# Designing a nanobody against an algal ferroxidase

The target is a ferroxidase from green algae (Chlorophyta), possibly a single domain of the protein.

Target sequence: MESVSEKMEAYVEENDVEGGDVEYSQGVLTVRLGPKGTFVVNKQTPNRQIWLSSPVSGPFRFDFASGRWVYHRDGRDLVRQLEEEVGGLVGAPLRLD

The site lies mostly on β-strands. It mixes nonpolar side chains (V28, V40, W51, P59) with polar ones (T38, N42, Q44) and the positively charged R32, and includes P55 and V56 in a loop.

The binder is a 120-residue nanobody. Both chains are numbered sequentially, without an antibody numbering scheme.

Starting nanobody: QVQLQESGGGLVQAGGSLRLSCAASGSSSRVLFRGWYRQAPGKQRELLASIDIDGGTFYADSVKDRFTISRDNAKNTVYLQINSLKPEDTAVYYCNSAYLDSSGNVDEYWGQGTQVTVSS

Backbone model:
Amino acid sequence: MESVSEKMEAYVEENDVEGGDVEYSQGVLTVRLGPKGTFVVNKQTPNRQIWLSSPVSGPFRFDFASGRWVYHRDGRDLVRQLEEEVGGLVGAPLRLD
Amino acid sequence: QVQLQESGGGLVQAGGSLRLSCAASGSSSRVLFRGWYRQAPGKQRELLASIDIDGGTFYADSVKDRFTISRDNAKNTVYLQINSLKPEDTAVYYCNSAYLDSSGNVDEYWGQGTQVTVSS
């Protein structure tokens, strides 16, 4: 989570995202993209899950499997979903790994 | 510790409108997400509209021209205005909220649902 937070901060600054702000507090990562929307990511350590609220696709819970965070319904990867959705909203490539 | 109560459903003729309400009660520290879903018989529950932590809204493509989500923070209530109703909108409508608890975990709550029935 801290690594994702640092990369998101750098990305938002490098691309001068309007209204952009990244906050990591009390286990909650908040990525604000201004009028484009806000992502919220929370790691739930007891369950080994990550909860995501996406302004594009709504909420998801990801389980830890084989070194990755995957969505049980279709196997999608949390990191790829963030790269695709954030990158799509901003219009610039995002790399989190 | 949070209870959600939907209201405003009922029987309405095609082309009509309803305003659904979702009142929250109980203690919570931080609201992360509020949304409206529906579930028709034999189908999966689908997300219709939501409000994020900053008040930004999302709408499913199937309803974005007809439905409007709003909130009244003083009343701790979220609304869904549903217009130009069609028989295929017949379903049980549920509200959902996600809160950050004092242990740093996300707790999700669901209401019991309110029936919307659209007749021709």

Every structure and binding verdict here comes from computation rather than experiment. Each step modifies the working design, the best so far, and is compared with it.

## Step 1: F58L/N105F/E108Q

With F58L/N105F/E108Q, predicted affinity falls. The variant cannot be placed reliably, so only the old contacts offer clues. In the binder's CDR2, F58 lies against target P55 and V56, while E108 in CDR3 forms a salt bridge with target R61. Leucine offers less surface and glutamine no charge, but neither can be separated from the change at the lightly engaged N105.

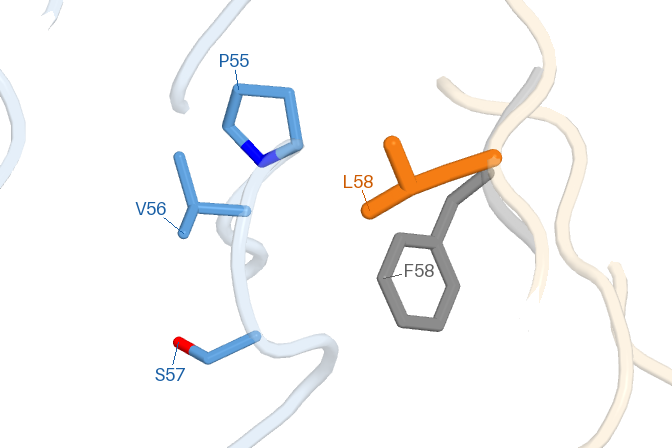
F58L near target P55 and V56, with the variant overlaid on the earlier pose (old side chain gray, new orange, target residues blue). These views use one predicted model apiece and draw its polar contacts as dashes; the text goes by what most predictions agree on, which may be fewer bonds.

## Step 2: G104F/N105Y

G104F/N105Y improves the modelled interface. In CDR3, F104 keeps the backbone hydrogen bond that glycine makes to target N42 and adds packing against Q26. Y105 rests on target Q44 and P46, which asparagine only grazes. The rings probably help by covering unused surface, and binder R30 also no longer sits near the like-charged target R32. Both substitutions enter the working design.

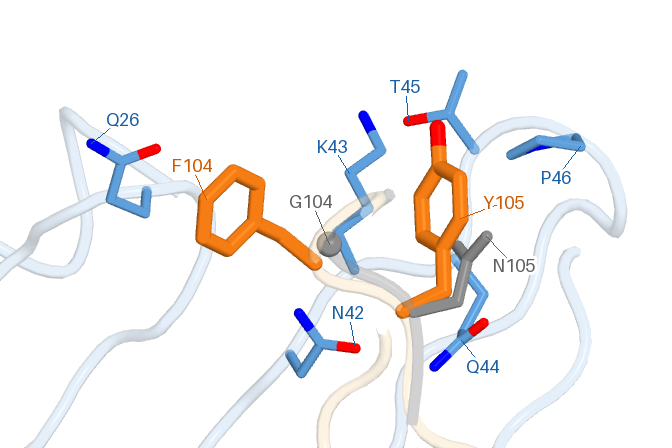
G104F and N105Y beside target Q26, N42, Q44 and P46.

## Step 3: I53Y/D54N

After I53Y/D54N, the nanobody is far less likely to bind, by the model, and has no dependable pose. In CDR2, I53 packs against target V40, and D54 makes a salt bridge with R32 and a hydrogen bond to T38. Asparagine gives up the charge, and tyrosine may be too bulky; either could be responsible.

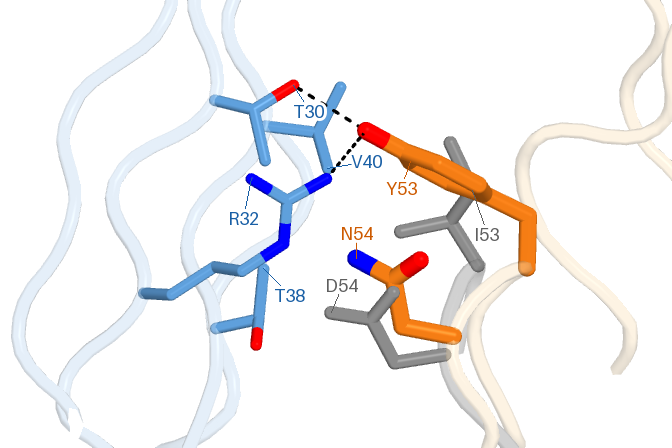
I53Y and D54N near target R32, T38 and V40.

## Step 4: G56N/L100Q/E108V

Predicted affinity rises with G56N/L100Q/E108V. In CDR2, N56 hydrogen-bonds to the backbone of target G34 and lies against P35 and G37, where glycine has no stable contact. In CDR3, Q100 trades packing on target V28 for a hydrogen bond to N42, and V108 trades the R61 salt bridge for nonpolar contact with W51 and P59.

The pose shifts: binder L32, F33 and A98 leave target W51, F33 gains S54 and P55, and binder R30 again approaches target R32. With so much moving, no single substitution earns the credit. All three are carried forward.

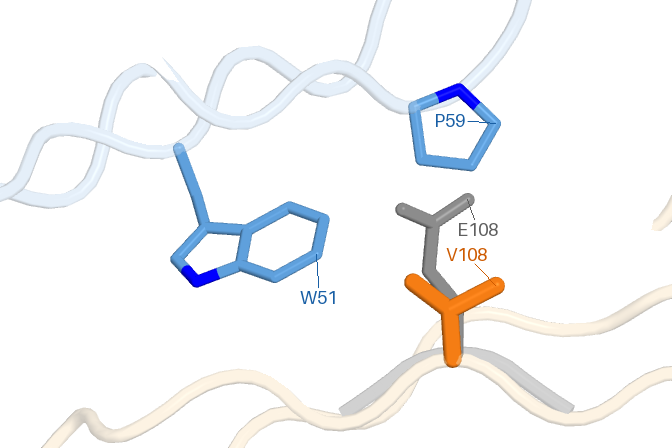
E108V beside target W51 and P59, with the old binder overlaid on the new pose.

## Step 5: L32P/D52G/I53L/D54K

L32P/D52G/I53L/D54K underperforms badly in silico, leaving no trustworthy pose. Lysine at binder position 54 would face target R32 with the same charge, and glycine removes the D52 side chain that hydrogen-bonds to the backbone of target T38. Proline may also distort CDR1, and leucine reshapes the contact with target T38 and V40.

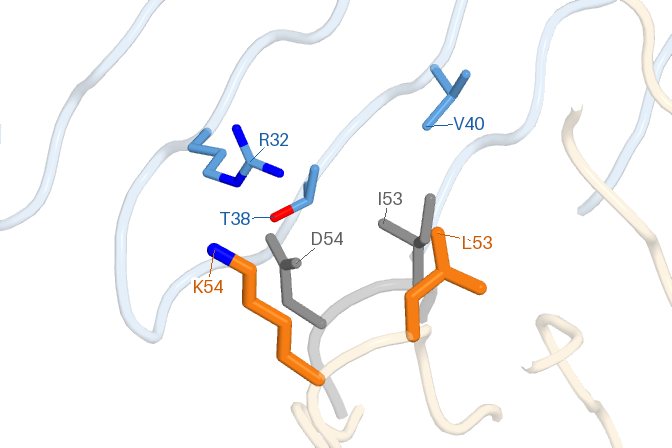
I53L and D54K near target R32, T38 and V40, with the variant overlaid on the earlier pose.

## Step 6: D54Y/F58Y

Predicted affinity drops sharply with D54Y/F58Y, and the model settles on no pose. Tyrosine at 54 cannot form the salt bridge with target R32. At 58 it keeps the ring but brings a hydroxyl toward the nonpolar target P55 and V56. The lost charge is a plausible cause, though it is not isolated.

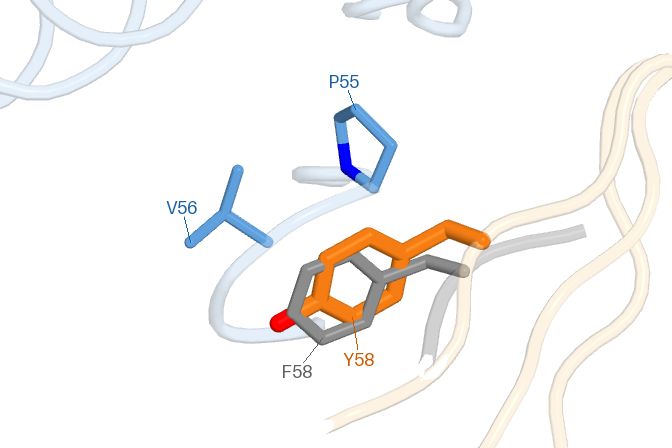
F58Y beside target P55 and V56.

## Step 7: F33N/Q100S

F33N/Q100S makes binding much less likely, by the model, and the placement becomes uncertain. F33, in CDR1, spreads over target S54, P55, G58 and P59, a surface that should suit a flat ring better than a small amide. Serine at 100 may also be too short to reach target N42.

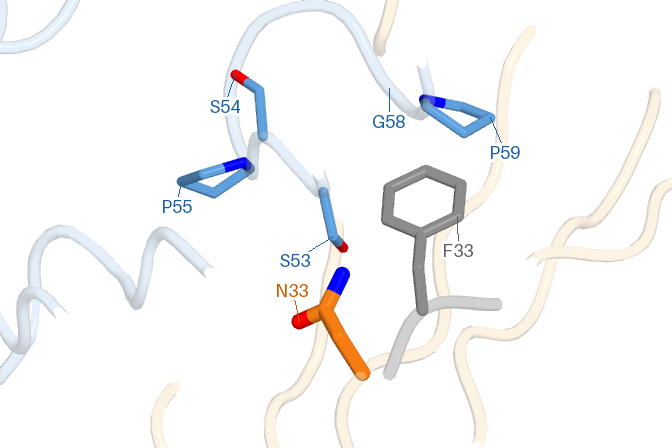
F33N near target S54, P55, G58 and P59.

## Step 8: N96A/Y105L

The modelled interface deteriorates markedly with N96A/Y105L. In CDR3, L105 still packs against target Q44, while A96 gives up a marginal contact with P59. Elsewhere, binder F33 loses target P55, framework L47 loses V56, and A98 loses P59. The local changes explain little, and the wider losses suggest a looser fit.

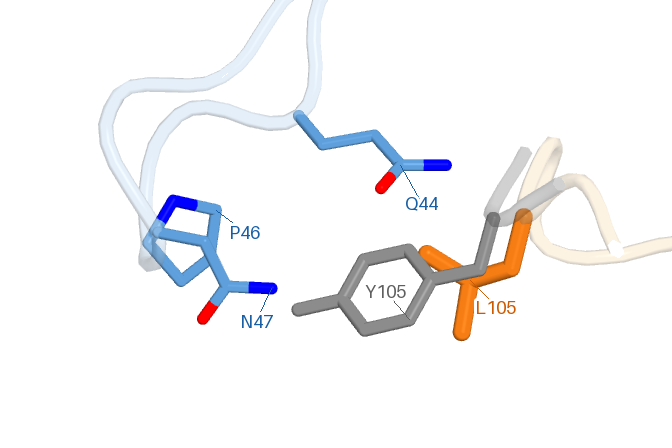
Y105L near target Q44, P46 and N47.

## Step 9: F33M/Q100F/F104M/Y105W

For F33M/Q100F/F104M/Y105W, predicted affinity is far lower, and no reliable pose emerges. Flexible methionines replace the rings at 33 and 104, the latter lying on target Q26 and V28. Position 100 loses its ability to hydrogen-bond to target N42, and 105 grows bulkier. All the new residues are hydrophobic, so shape probably matters as well as nonpolar character.

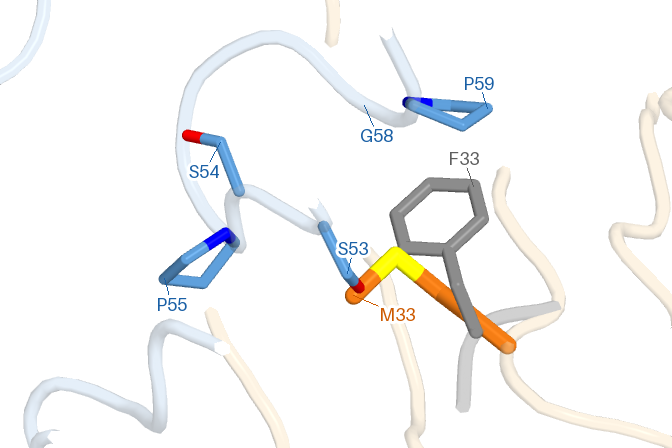
F33M near target S54, P55, G58 and P59.

## Step 10: F33D/D54Q/Q100L

F33D/D54Q/Q100L leaves the nanobody much less likely to bind, by the model, with its position unresolved. Aspartate at 33 would put a charge against the target's proline-rich patch, while glutamine at 54 removes the charge that pairs with target R32. Leucine at 100 restores the starting residue, but its effect cannot be read here.

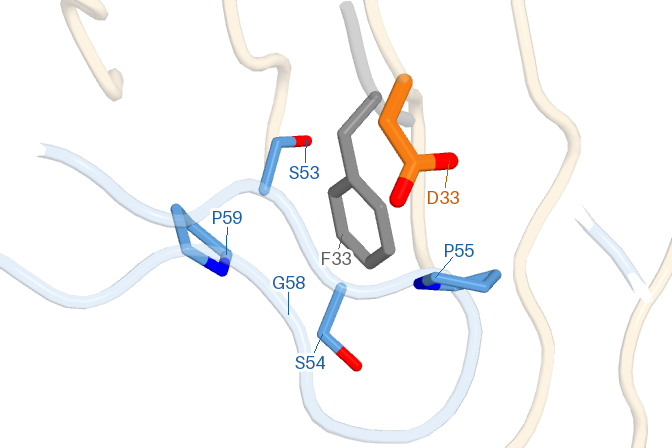
F33D near target P55, G58 and P59, with the variant overlaid on the earlier pose.

## Step 11: F33S/I53Y/D54E/F104Y

With F33S/I53Y/D54E/F104Y, predicted affinity falls steeply, and again there is no credible pose. Glutamate preserves the charge facing target R32 but lengthens the side chain. Serine removes the ring at 33, and the tyrosines add bulk and hydroxyls near target V40 and Q26. Keeping the charge is not enough in this combination.

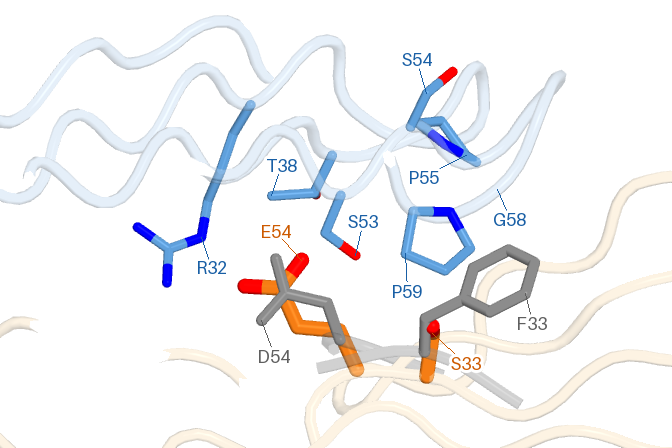
F33S and D54E near target R32, T38, P55 and P59, with the variant overlaid on the earlier pose.

## Step 12: F33H/Q100L

F33H/Q100L underperforms by a wide margin in silico. H33 keeps only target P59 from the patch that phenylalanine covers, and L100 exchanges the N42 hydrogen bond for packing on V28. Binder I53, N56 and A98 also lose contact with target V40, G37 and P59, respectively. A smaller, more polar ring seems a poor substitute at 33, though it is not tested alone.

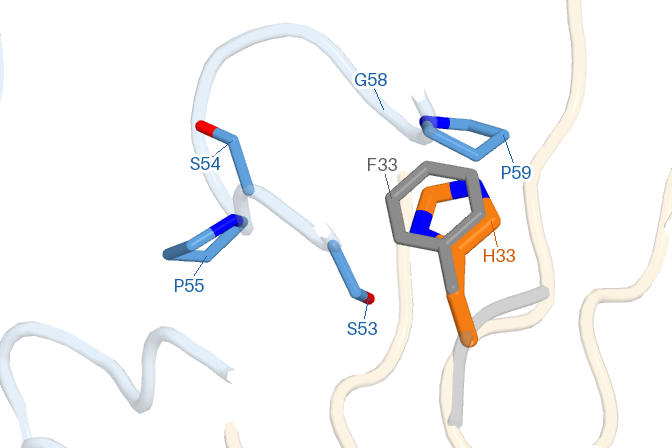
F33H beside target S54, P55, G58 and P59.

## Step 13: D54E/Y105H/V106G/V108I

The modelled interface deteriorates greatly under D54E/Y105H/V106G/V108I. E54 retains the salt bridge with target R32 but loses the packing there and the hydrogen bond to T38. H105 only brushes target Q44, and G106 gives up valine's packing on N42 and W51. I108 keeps target W51 and P59 and reaches R61, a gain apparently too small to compensate. Binder I53 and N56 lose contacts too.

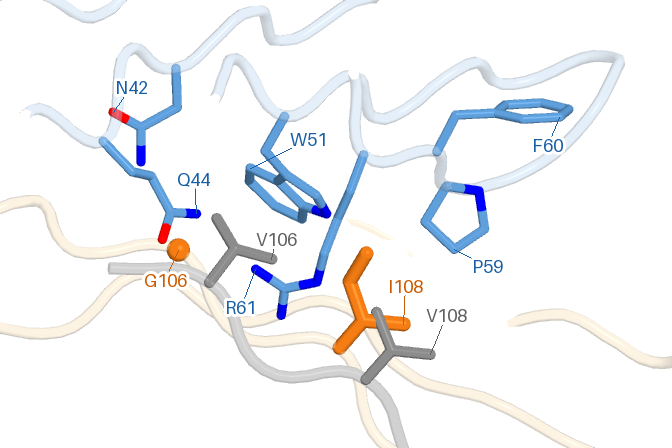
V106G and V108I near target N42, W51, P59 and R61.

## Step 14: S50Q/D52A/Y105T

Predicted affinity is much lower for S50Q/D52A/Y105T, which cannot be positioned with confidence. In CDR2, S50 and D52 hydrogen-bond to the target backbone at P55 and T38. Such bonds need precise reach: glutamine may be too long, and alanine has no polar group. Threonine also removes the ring lying on target Q44.

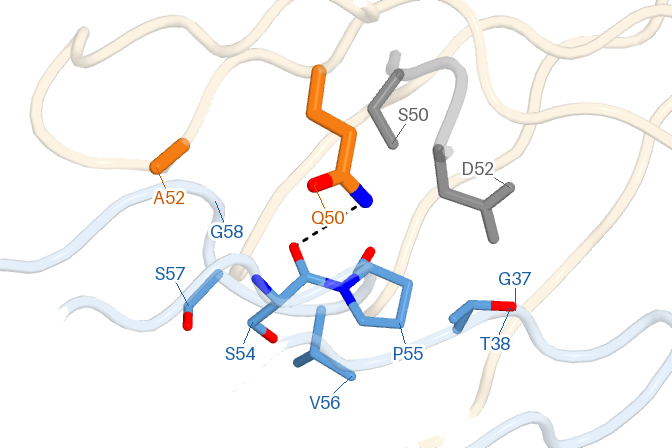
S50Q and D52A near target T38, P55 and V56.

## Step 15: F33N/D52N/Q100M/V108E

F33N/D52N/Q100M/V108E lowers predicted affinity. The pose shifts, with N33 on target W51 and P59, M100 on V28, and E108 restoring the R61 salt bridge. N52 loses the hydrogen bond to target T38, S50 loses its bond to P55, and framework L47 leaves V56 and S57. New contacts from binder L32, R45 and N56 apparently do not make up the difference.

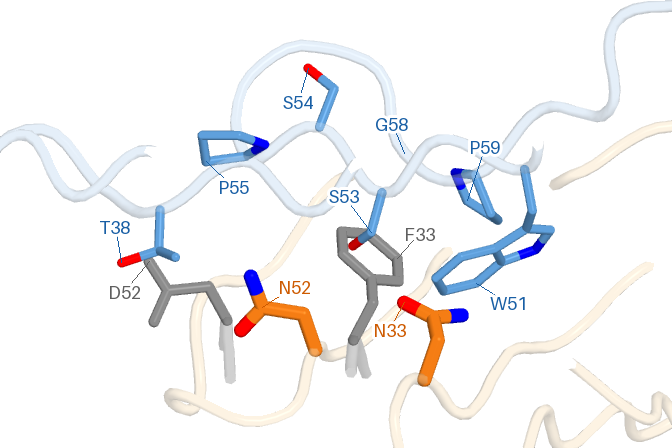
F33N and D52N near target T38, W51, P55 and P59.

## Step 16: S28I/L32I/Q100L/V106M

S28I/L32I/Q100L/V106M outperforms the working design in silico. M106 keeps valine's contacts with target N42 and W51, extends to V40, L52 and S53, and makes a backbone hydrogen bond to N42. In CDR1, I32 packs against target V40, which leucine only skims, while I28 makes no lasting contact. L100 returns to target V28.

Fuller packing around target V40 probably outweighs the contacts lost by binder F33, A98 and F104. Since Q100L is tolerated here, suspicion in step 12 falls more on F33H. All four substitutions are kept.

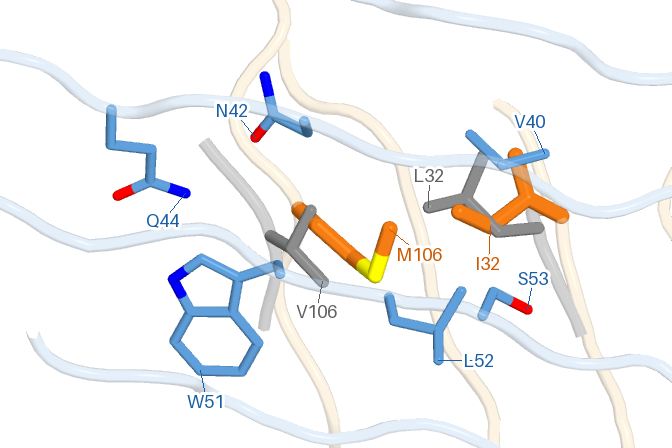
L32I and V106M beside target V40, N42, W51, L52 and S53.

## The final design

The best design overall comes from step 16 and differs from the start by S28I/L32I/G56N/G104F/N105Y/V106M/E108V. Its predicted affinity is far higher than the starting nanobody's, although the modelled interface is only moderately confident.

Final nanobody: QVQLQESGGGLVQAGGSLRLSCAASGSISRVIFRGWYRQAPGKQRELLASIDIDGNTFYADSVKDRFTISRDNAKNTVYLQINSLKPEDTAVYYCNSAYLDSSFYMDVYWGQGTQVTVSS

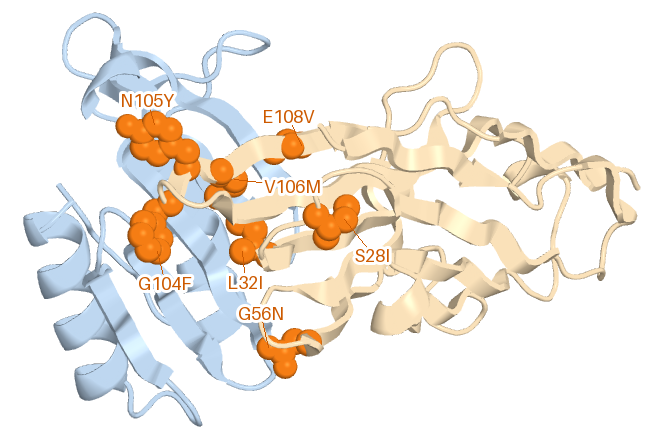
The final complex, with the target pale blue, the binder pale orange and the side chains that differ from the start as orange spheres.

## What this target wants from a binder

The predictions favor nonpolar packing across the target's strands: methionine at binder position 106 over V40 and W51, isoleucines at 32 and 53 against V40, and valine at 108 on W51 and P59. They favor aromatic rings at 33 and 58 around target P55, and at 104 and 105 against Q26 and Q44. Position 100 accepts leucine or glutamine, depending on its surroundings.

In CDR2, the predictions favor short polar side chains. D54 pairs with target R32 and hydrogen-bonds to T38, while S50, D52 and N56 bond to the target backbone.

The changes to avoid are replacing F33, altering the charge or length of D54, disturbing S50, D52 or I53, and shrinking 105 or 106. Every substitution was tested in combination, so these preferences are inferences from recurring patterns in the models.